Scientist: The target is a (2Fe-2S)-binding protein from Pseudomonadota.

Target sequence: MPLLIFRDHQGNQYDVEANCGDSVMNAAVLAGIDGILAECGGSLSCATCHAHVQPERFNELPEASSHEQAMLEGAVEPSQTSRLTCQIEVTDAMEGMIFTLPPSQY

Starting binder: GLRIRVRVDVEAHEGMEELRREVRVEVELLPDGLVRAIVRVGDRRVPHVVNADEDHDEYHRLRIAPGIRVEIRSRVRRRVVDIDIRIVLQ

Backbone model:
Amino acid sequence: MPLLIFRDHQGNQYDVEANCGDSVMNAAVLAGIDGILAECGGSLSCATCHAHVQPERFNELPEASSHEQAMLEGAVEPSQTSRLTCQIEVTDAMEGMIFTLPPSQY
Amino acid sequence: GLRIRVRVDVEAHEGMEELRREVRVEVELLPDGLVRAIVRVGDRRVPHVVNADEDHDEYHRLRIAPGIRVEIRSRVRRRVVDIDIRIVLQ
Repeated sequence: MPLLIFRDHQGNQYDVEANCGDSVMNAAVLAGIDGILAECGGSLSCATCHAHVQPERFNELPEASSHEQAMLEGAVEPSQTSRLTCQIEVTDAMEGMIFTLPPSQY
Repeated sequence: GLRIRVRVDVEAHEGMEELRREVRVEVELLPDGLVRAIVRVGDRRVPHVVNADEDHDEYHRLRIAPGIRVEIRSRVRRRVVDIDIRIVLQ
């Protein structure tokens, strides 16, 4: 179970043991992290799971699809390290990876 | 070709007239058959993306802030993209 690190915009840090095969979003929701809203069931639901991936490790992740990239351009405070965490599958290689939450999802 | 049809309905309850004037919907055709709508209400935003190459239906009802609800229905049929957006300010 890799340890994932979430940091919110208020400076709180959450260390989450995640199950491989789950999405990063699911791990955050199960851990009760308020900065990710799991509105599952559509492309707009995935937009509420936006996070910035640690820049040094961003390229370890599979590339975002064109659909995800289009959504991210409309997200709150998008950046070059932005991902929709519902699209990221947890793997053991992600041990210690840091996800920084935007100030809001809307 | 691709046909995009967008309807926007804003229901503003009493006291919400100034926020009604801060509602914007922007629609853009992107590469690879993607159509993106961005709904802005004041400083809040909601993106919605559809793939015009795949027939489908979507419905989302989102409370994006206190007093602001956005409902988005999209339908794609034979490269006709219908996006119906209802914004309720109360």

All structures and binding effects here, however plausible, are computed rather than measured.

The first trial makes the edit D32→N, in a binder loop where the aspartate grazes target S66. What happens?

Colleague: Predicted binding is about the same, so the starting design remains the template, the best design so far. Asparagine also just brushes S66, suggesting that the charge matters little.

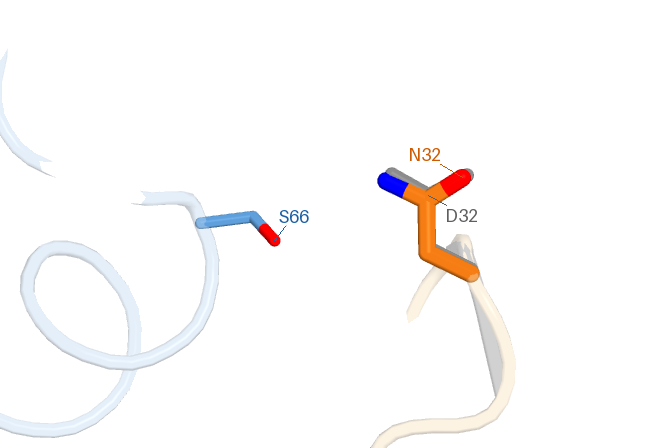
Binder edit D32→N near target S66, with the old side chain gray, the new one orange and target residues blue. In every panel, a dashed line is a polar contact in that particular model; the text counts only contacts that most of the models share.

Scientist: Next come L34→K and R44→H. The leucine, on strand 3, rests against target S66, and the arginine, on strand 4, skims target Y106.

Colleague: This is expected to be a weaker binder. It cannot be placed reliably on the target, so its contacts are unknown. Putting a charge where leucine packed may hurt, but either edit could be responsible.

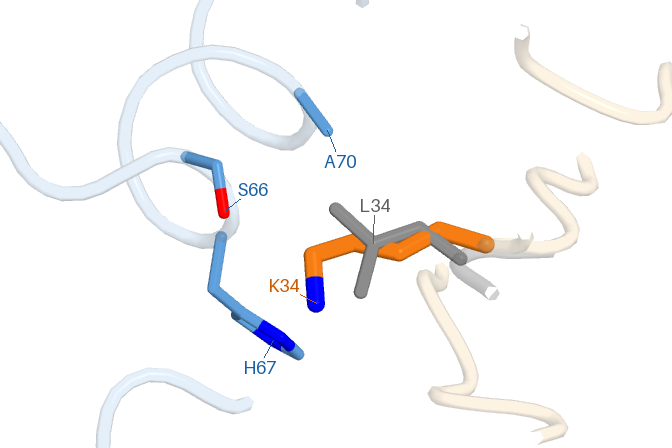
L34→K with target S66, H67 and A70.

Scientist: What about R44→K with I64→L? Both old residues meet target Y106, the arginine lightly and the strand 5 isoleucine more closely.

Colleague: The prediction hardly moves, and the template stays. Both new side chains lie against Y106, probably because lysine remains long and positive while leucine remains hydrophobic.

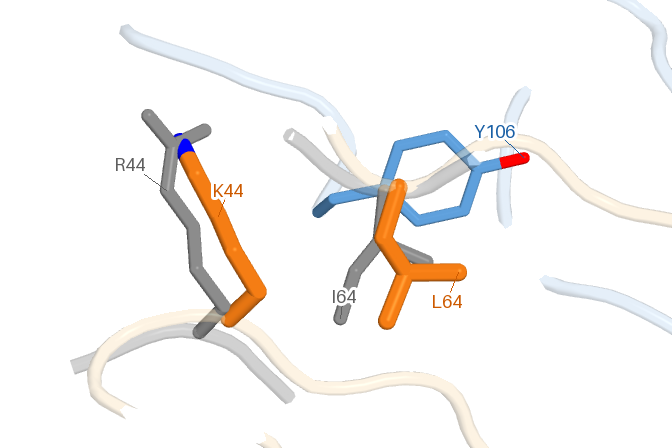
I64→L and R44→K with target Y106.

Scientist: And L34→I with R63→D? The leucine contacts target S66, while the arginine, on strand 5, only grazes target Y106.

Colleague: A weaker binder is expected, with no dependable pose. Isoleucine branches closer to the backbone and may fit poorly, though the charge reversal could equally be the cause.

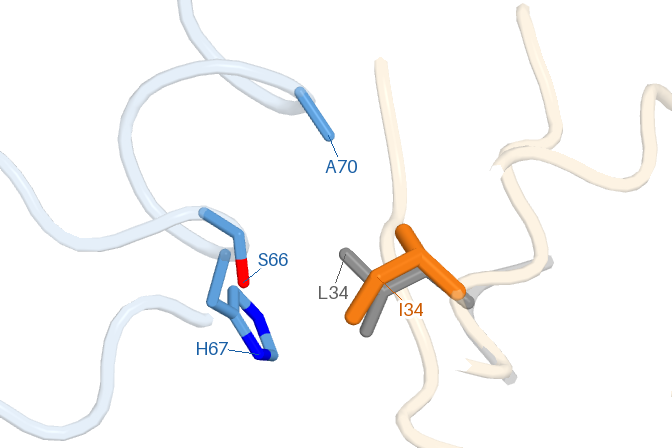
L34→I with target S66, H67 and A70.

Scientist: Now R36→E and E58→L. On strand 3, the arginine hydrogen-bonds to the backbone of target A70 and forms a salt bridge with target E73. The strand 5 glutamate hydrogen-bonds to target S43.

Colleague: That pair is expected to make a much weaker binder, and its placement is uncertain. The new glutamate would plausibly repel E73, and leucine's side chain cannot hydrogen-bond. The two effects cannot be separated.

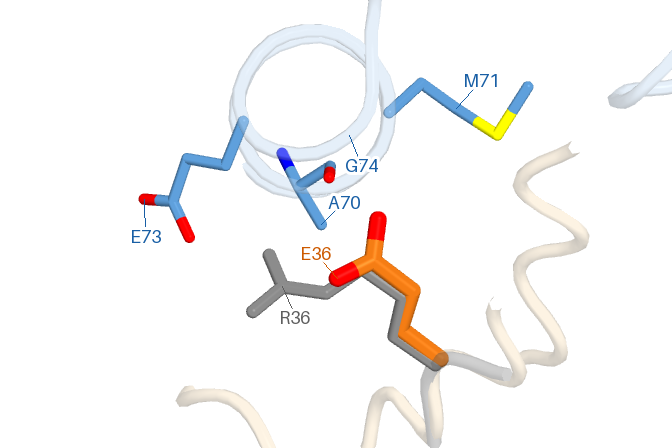
R36→E, laid onto the earlier design's pose, with target A70, M71, E73 and G74.

Scientist: How does R45→D fare alone? This strand 4 arginine hydrogen-bonds to the backbone of target A75 and leans on target V76.

Colleague: Predicted binding is far weaker. No reliable pose emerges, but aspartate is probably too short for that target loop, and its charge is ill suited to backbone carbonyls.

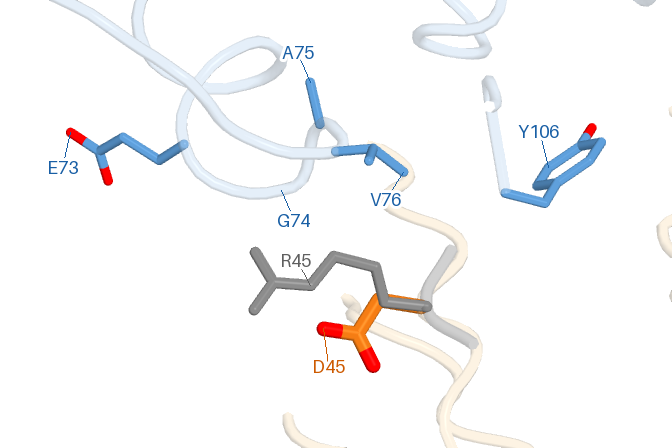
R45→D with target E73, G74, A75, V76 and Y106.

Scientist: Then D32→E with L62→F. The aspartate brushes target S66, and the strand 5 leucine sits against target L44 and Y106.

Colleague: This is expected to be a stronger binder, and it becomes the template. Binder E32 hydrogen-bonds to S66, while F62 meets target C46 and Y106. Elsewhere, binder I38, R44 and H60 gain packing against target G74, Y106 and S45 respectively, and contacts with target L44 fall away. Glutamate's reach and an aromatic ring beside the tyrosine could both help.

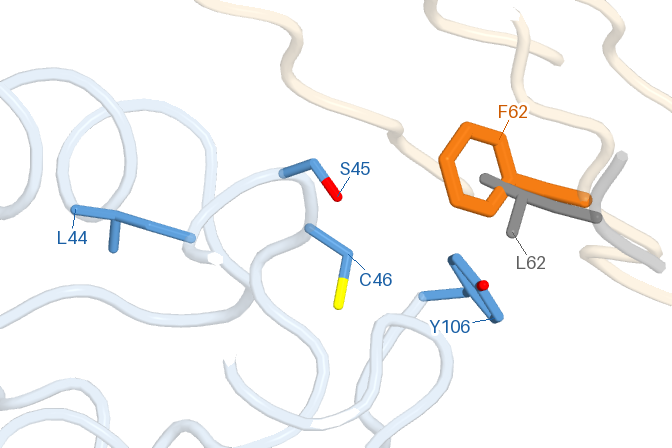
L62→F with target L44, S45, C46 and Y106.

Scientist: On that template, what do L34→F and R63→Q do? The leucine still touches target S66, and the arginine skims target Y106.

Colleague: They are expected to give a weaker binder. Phenylalanine reaches target H67 as well as S66, and glutamine still skims Y106, so the contacts don't explain the loss.

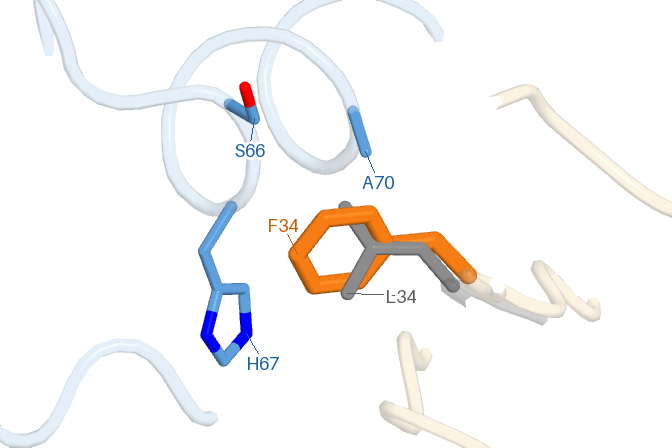
L34→F with target S66, H67 and A70.

Scientist: Next are E58→D and I64→M. The glutamate now just grazes target S45, and the isoleucine presses against target Y106.

Colleague: Binding is predicted to weaken, although both contacts persist. Flexible methionine may support the ring less well, or the shorter aspartate may suit the strand poorly.

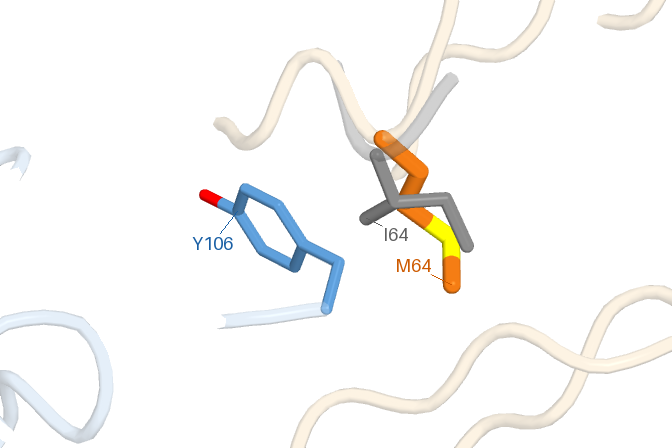
I64→M with target Y106.

Scientist: What of R44→V, now that this arginine lies against target Y106?

Colleague: A far weaker binder is expected, without a trustworthy pose. Since lysine is tolerated on the earlier template, this position seems to need length, positive charge or both.

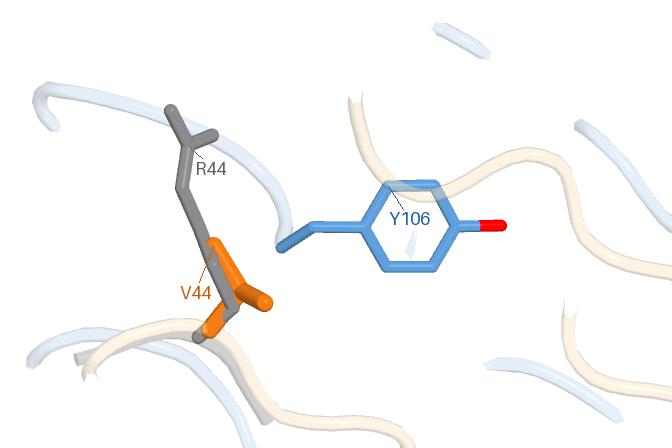
R44→V with target Y106.

Scientist: And E32→S, at the loop residue that hydrogen-bonds to target S66?

Colleague: Expected binding is essentially unchanged, and the template keeps glutamate. Serine makes only glancing contact, so that hydrogen bond looks dispensable. This points to binder F62 as the likelier source of the earlier gain.

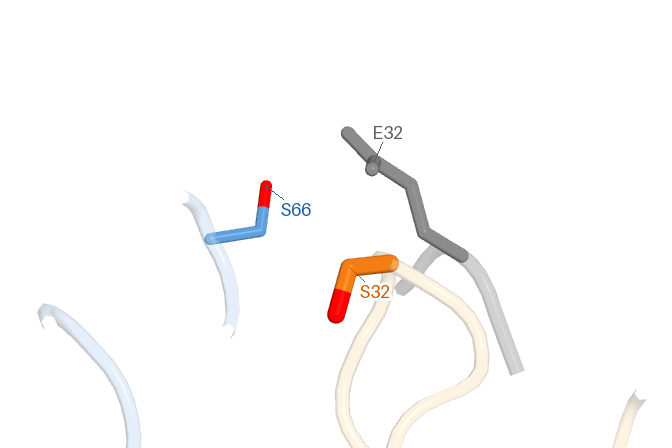
E32→S with target S66.

Scientist: Now D43→N with R45→K. The loop aspartate grazes target Y106. The arginine lies along target G74, A75 and V76, and shares a backbone hydrogen bond with Y106.

Colleague: It should be a comparable binder by prediction, so neither edit is kept. Asparagine has no lasting contact, while lysine touches G74 and hydrogen-bonds to the A75 backbone. A long, positive side chain apparently serves where aspartate does not.

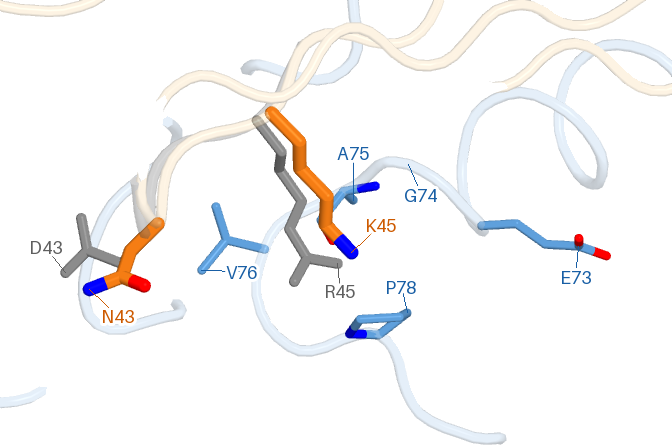
R45→K and D43→N with target E73, G74, A75, V76 and P78.

Scientist: R24→E and L30→V are both on strand 2. The arginine has no stable target contact, and the leucine rests on target A70. What follows?

Colleague: A stronger binder is expected, and both edits enter the template. Glutamate stays off the target, valine only brushes A70, and binder E32 settles against target S66. Binder R36 loses its hydrogen bond to A70, so the contacts offer no clear explanation.

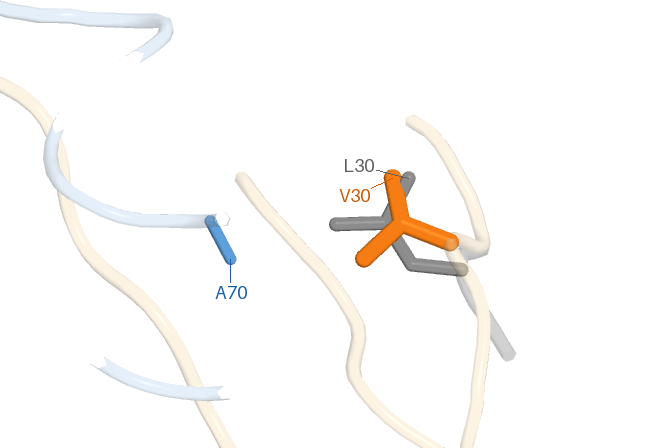
L30→V with target A70.

Scientist: What about R20→P, in a loop with no persistent target contact?

Colleague: This is expected to be a stronger binder and is carried forward. Proline doesn't engage the target either, but binder R36 regains its bond to the target's A70 backbone. Stiffening the loop may help indirectly.

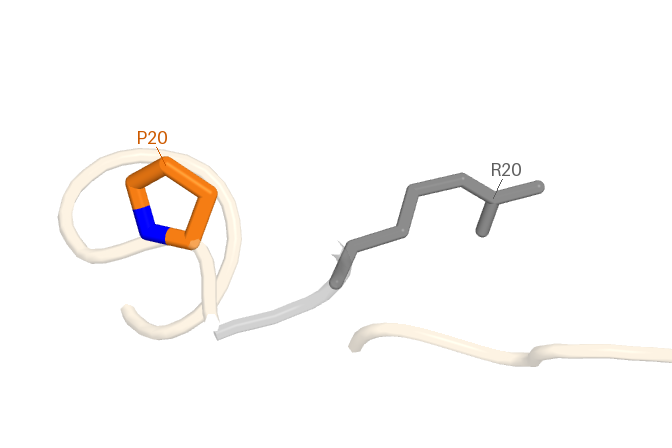
R20→P, with the old binder laid onto the new pose and no target residue close enough to draw.

Scientist: And R3→E, on strand 1, away from the target?

Colleague: Predicted binding holds level, so the template stands. Glutamate also makes no stable contact, which probably explains why the reversed charge is tolerated.

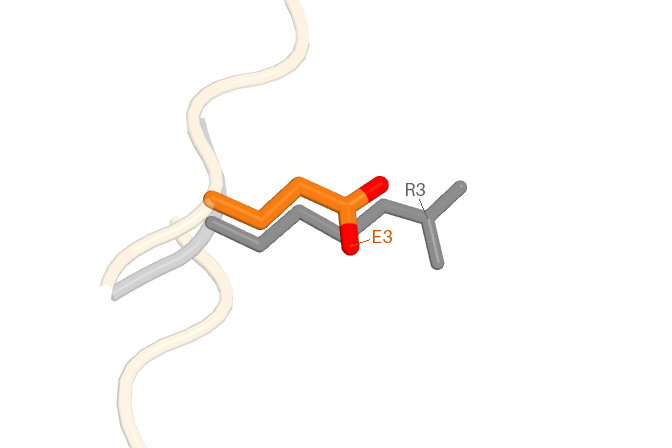
R3→E, with no target residue nearby.

Scientist: How about I64→Q, where isoleucine sits against target Y106?

Colleague: The expectation is a much weaker binder. Glutamine still meets Y106, but a polar amide is probably a poor substitute for hydrocarbon against that ring.

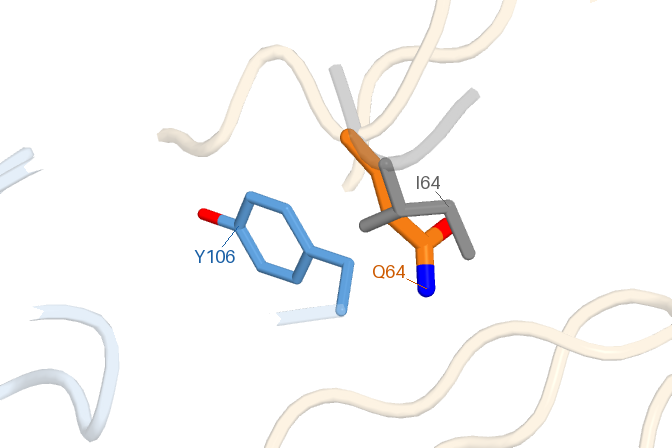
I64→Q with target Y106.

Scientist: Next is E26→D, at a strand 2 position clear of the target.

Colleague: No real change in binding is predicted, and the edit is left behind. Aspartate stays clear too. Binder R36 loses its bond to target A70, apparently at little cost.

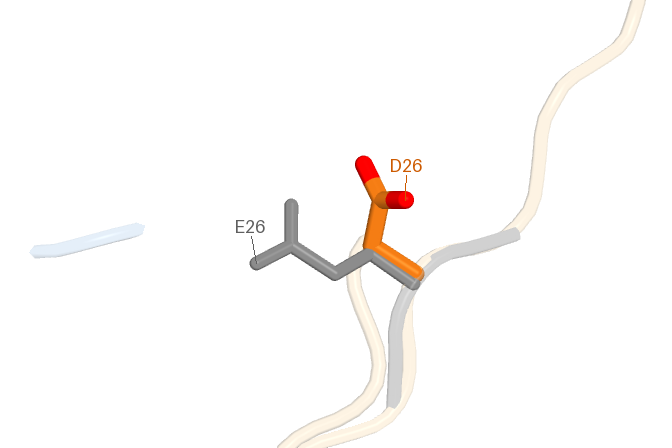
E26→D, with no target residue close enough to show.

Scientist: What does M16→R do, in a loop that doesn't engage the target?

Colleague: An equivalent binder is expected, leaving the template as it is. Arginine finds no steady partner either, so the interface is probably indifferent to it.

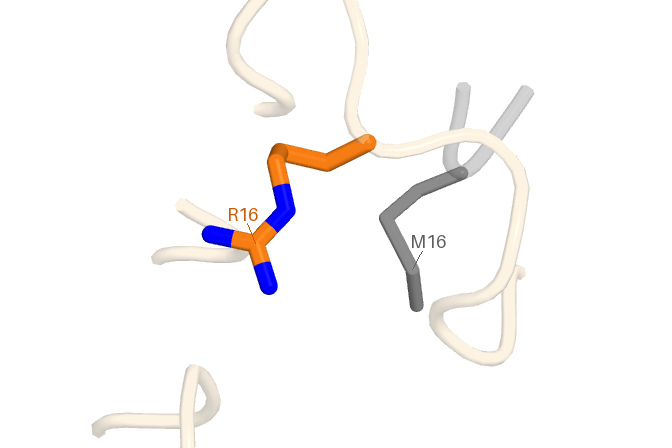
M16→R, with no target residue in range.

Scientist: Then V30→L and F62→L, both restoring starting residues. The valine skims target A70, and the phenylalanine contacts target C46 and Y106.

Colleague: This is expected to be a weaker binder. Binder L30 rests on A70 again and R36 gains a salt bridge with target E73, while L62 keeps Y106 but lacks C46. Losing the aromatic ring is a plausible cause, though neither edit is isolated.

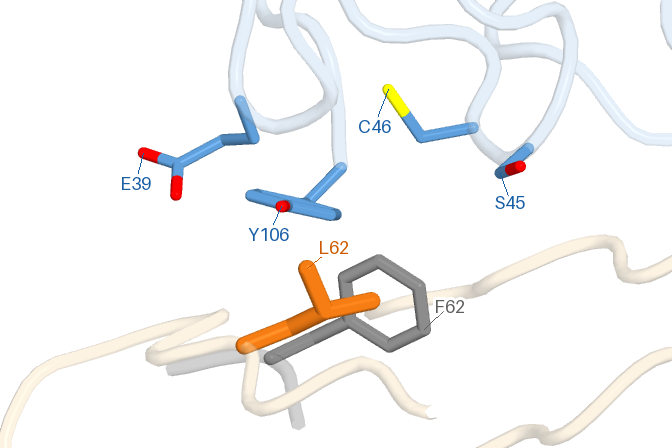
F62→L with target E39, S45, C46 and Y106.

Scientist: Which design is best overall?

Colleague: The template carrying R20→P, R24→E, L30→V, D32→E and L62→F. It is expected to be a far stronger binder than the start, and its interface is modelled with confidence.

Final sequence: GLRIRVRVDVEAHEGMEELPREVEVEVELVPEGLVRAIVRVGDRRVPHVVNADEDHDEYHRFRIAPGIRVEIRSRVRRRVVDIDIRIVLQ

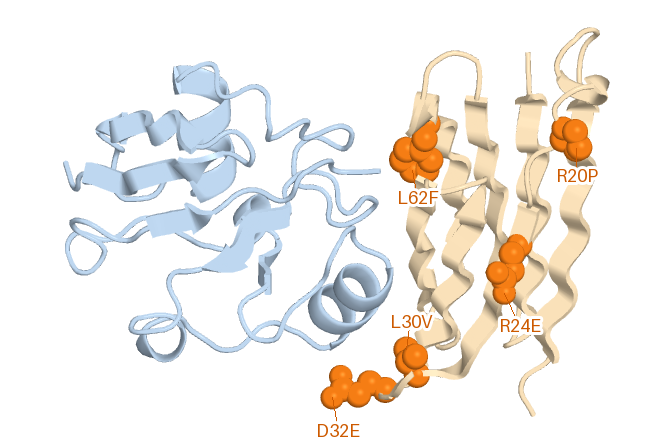
The final complex, with the target pale blue, the binder pale orange and side chains that differ from the start as orange spheres.

Scientist: So what does this target want from a binder?

Colleague: The predictions favor surrounding target Y106 with binder R44, V46, F62 and I64. They suggest a long, positive side chain at 44, a branched hydrophobic one at 64, and probably an aromatic one at 62, which also reaches target C46.

Along the target's stretch from S66 to V76, they favor arginine at binder position 36, arginine or lysine at 45, and nonpolar packing from binder L34, I38, P47 and V49, though the last three are untested. Binder position 32 accepts several polar residues. Proline at 20, and glutamate at 24 paired with valine at 30, are favored for less clear reasons.

The clearest things to avoid in the binder are valine at 44, aspartate at 45 and glutamine at 64. Replacing L34 or making position 36 acidic also looks unfavorable, though that evidence comes only from paired edits.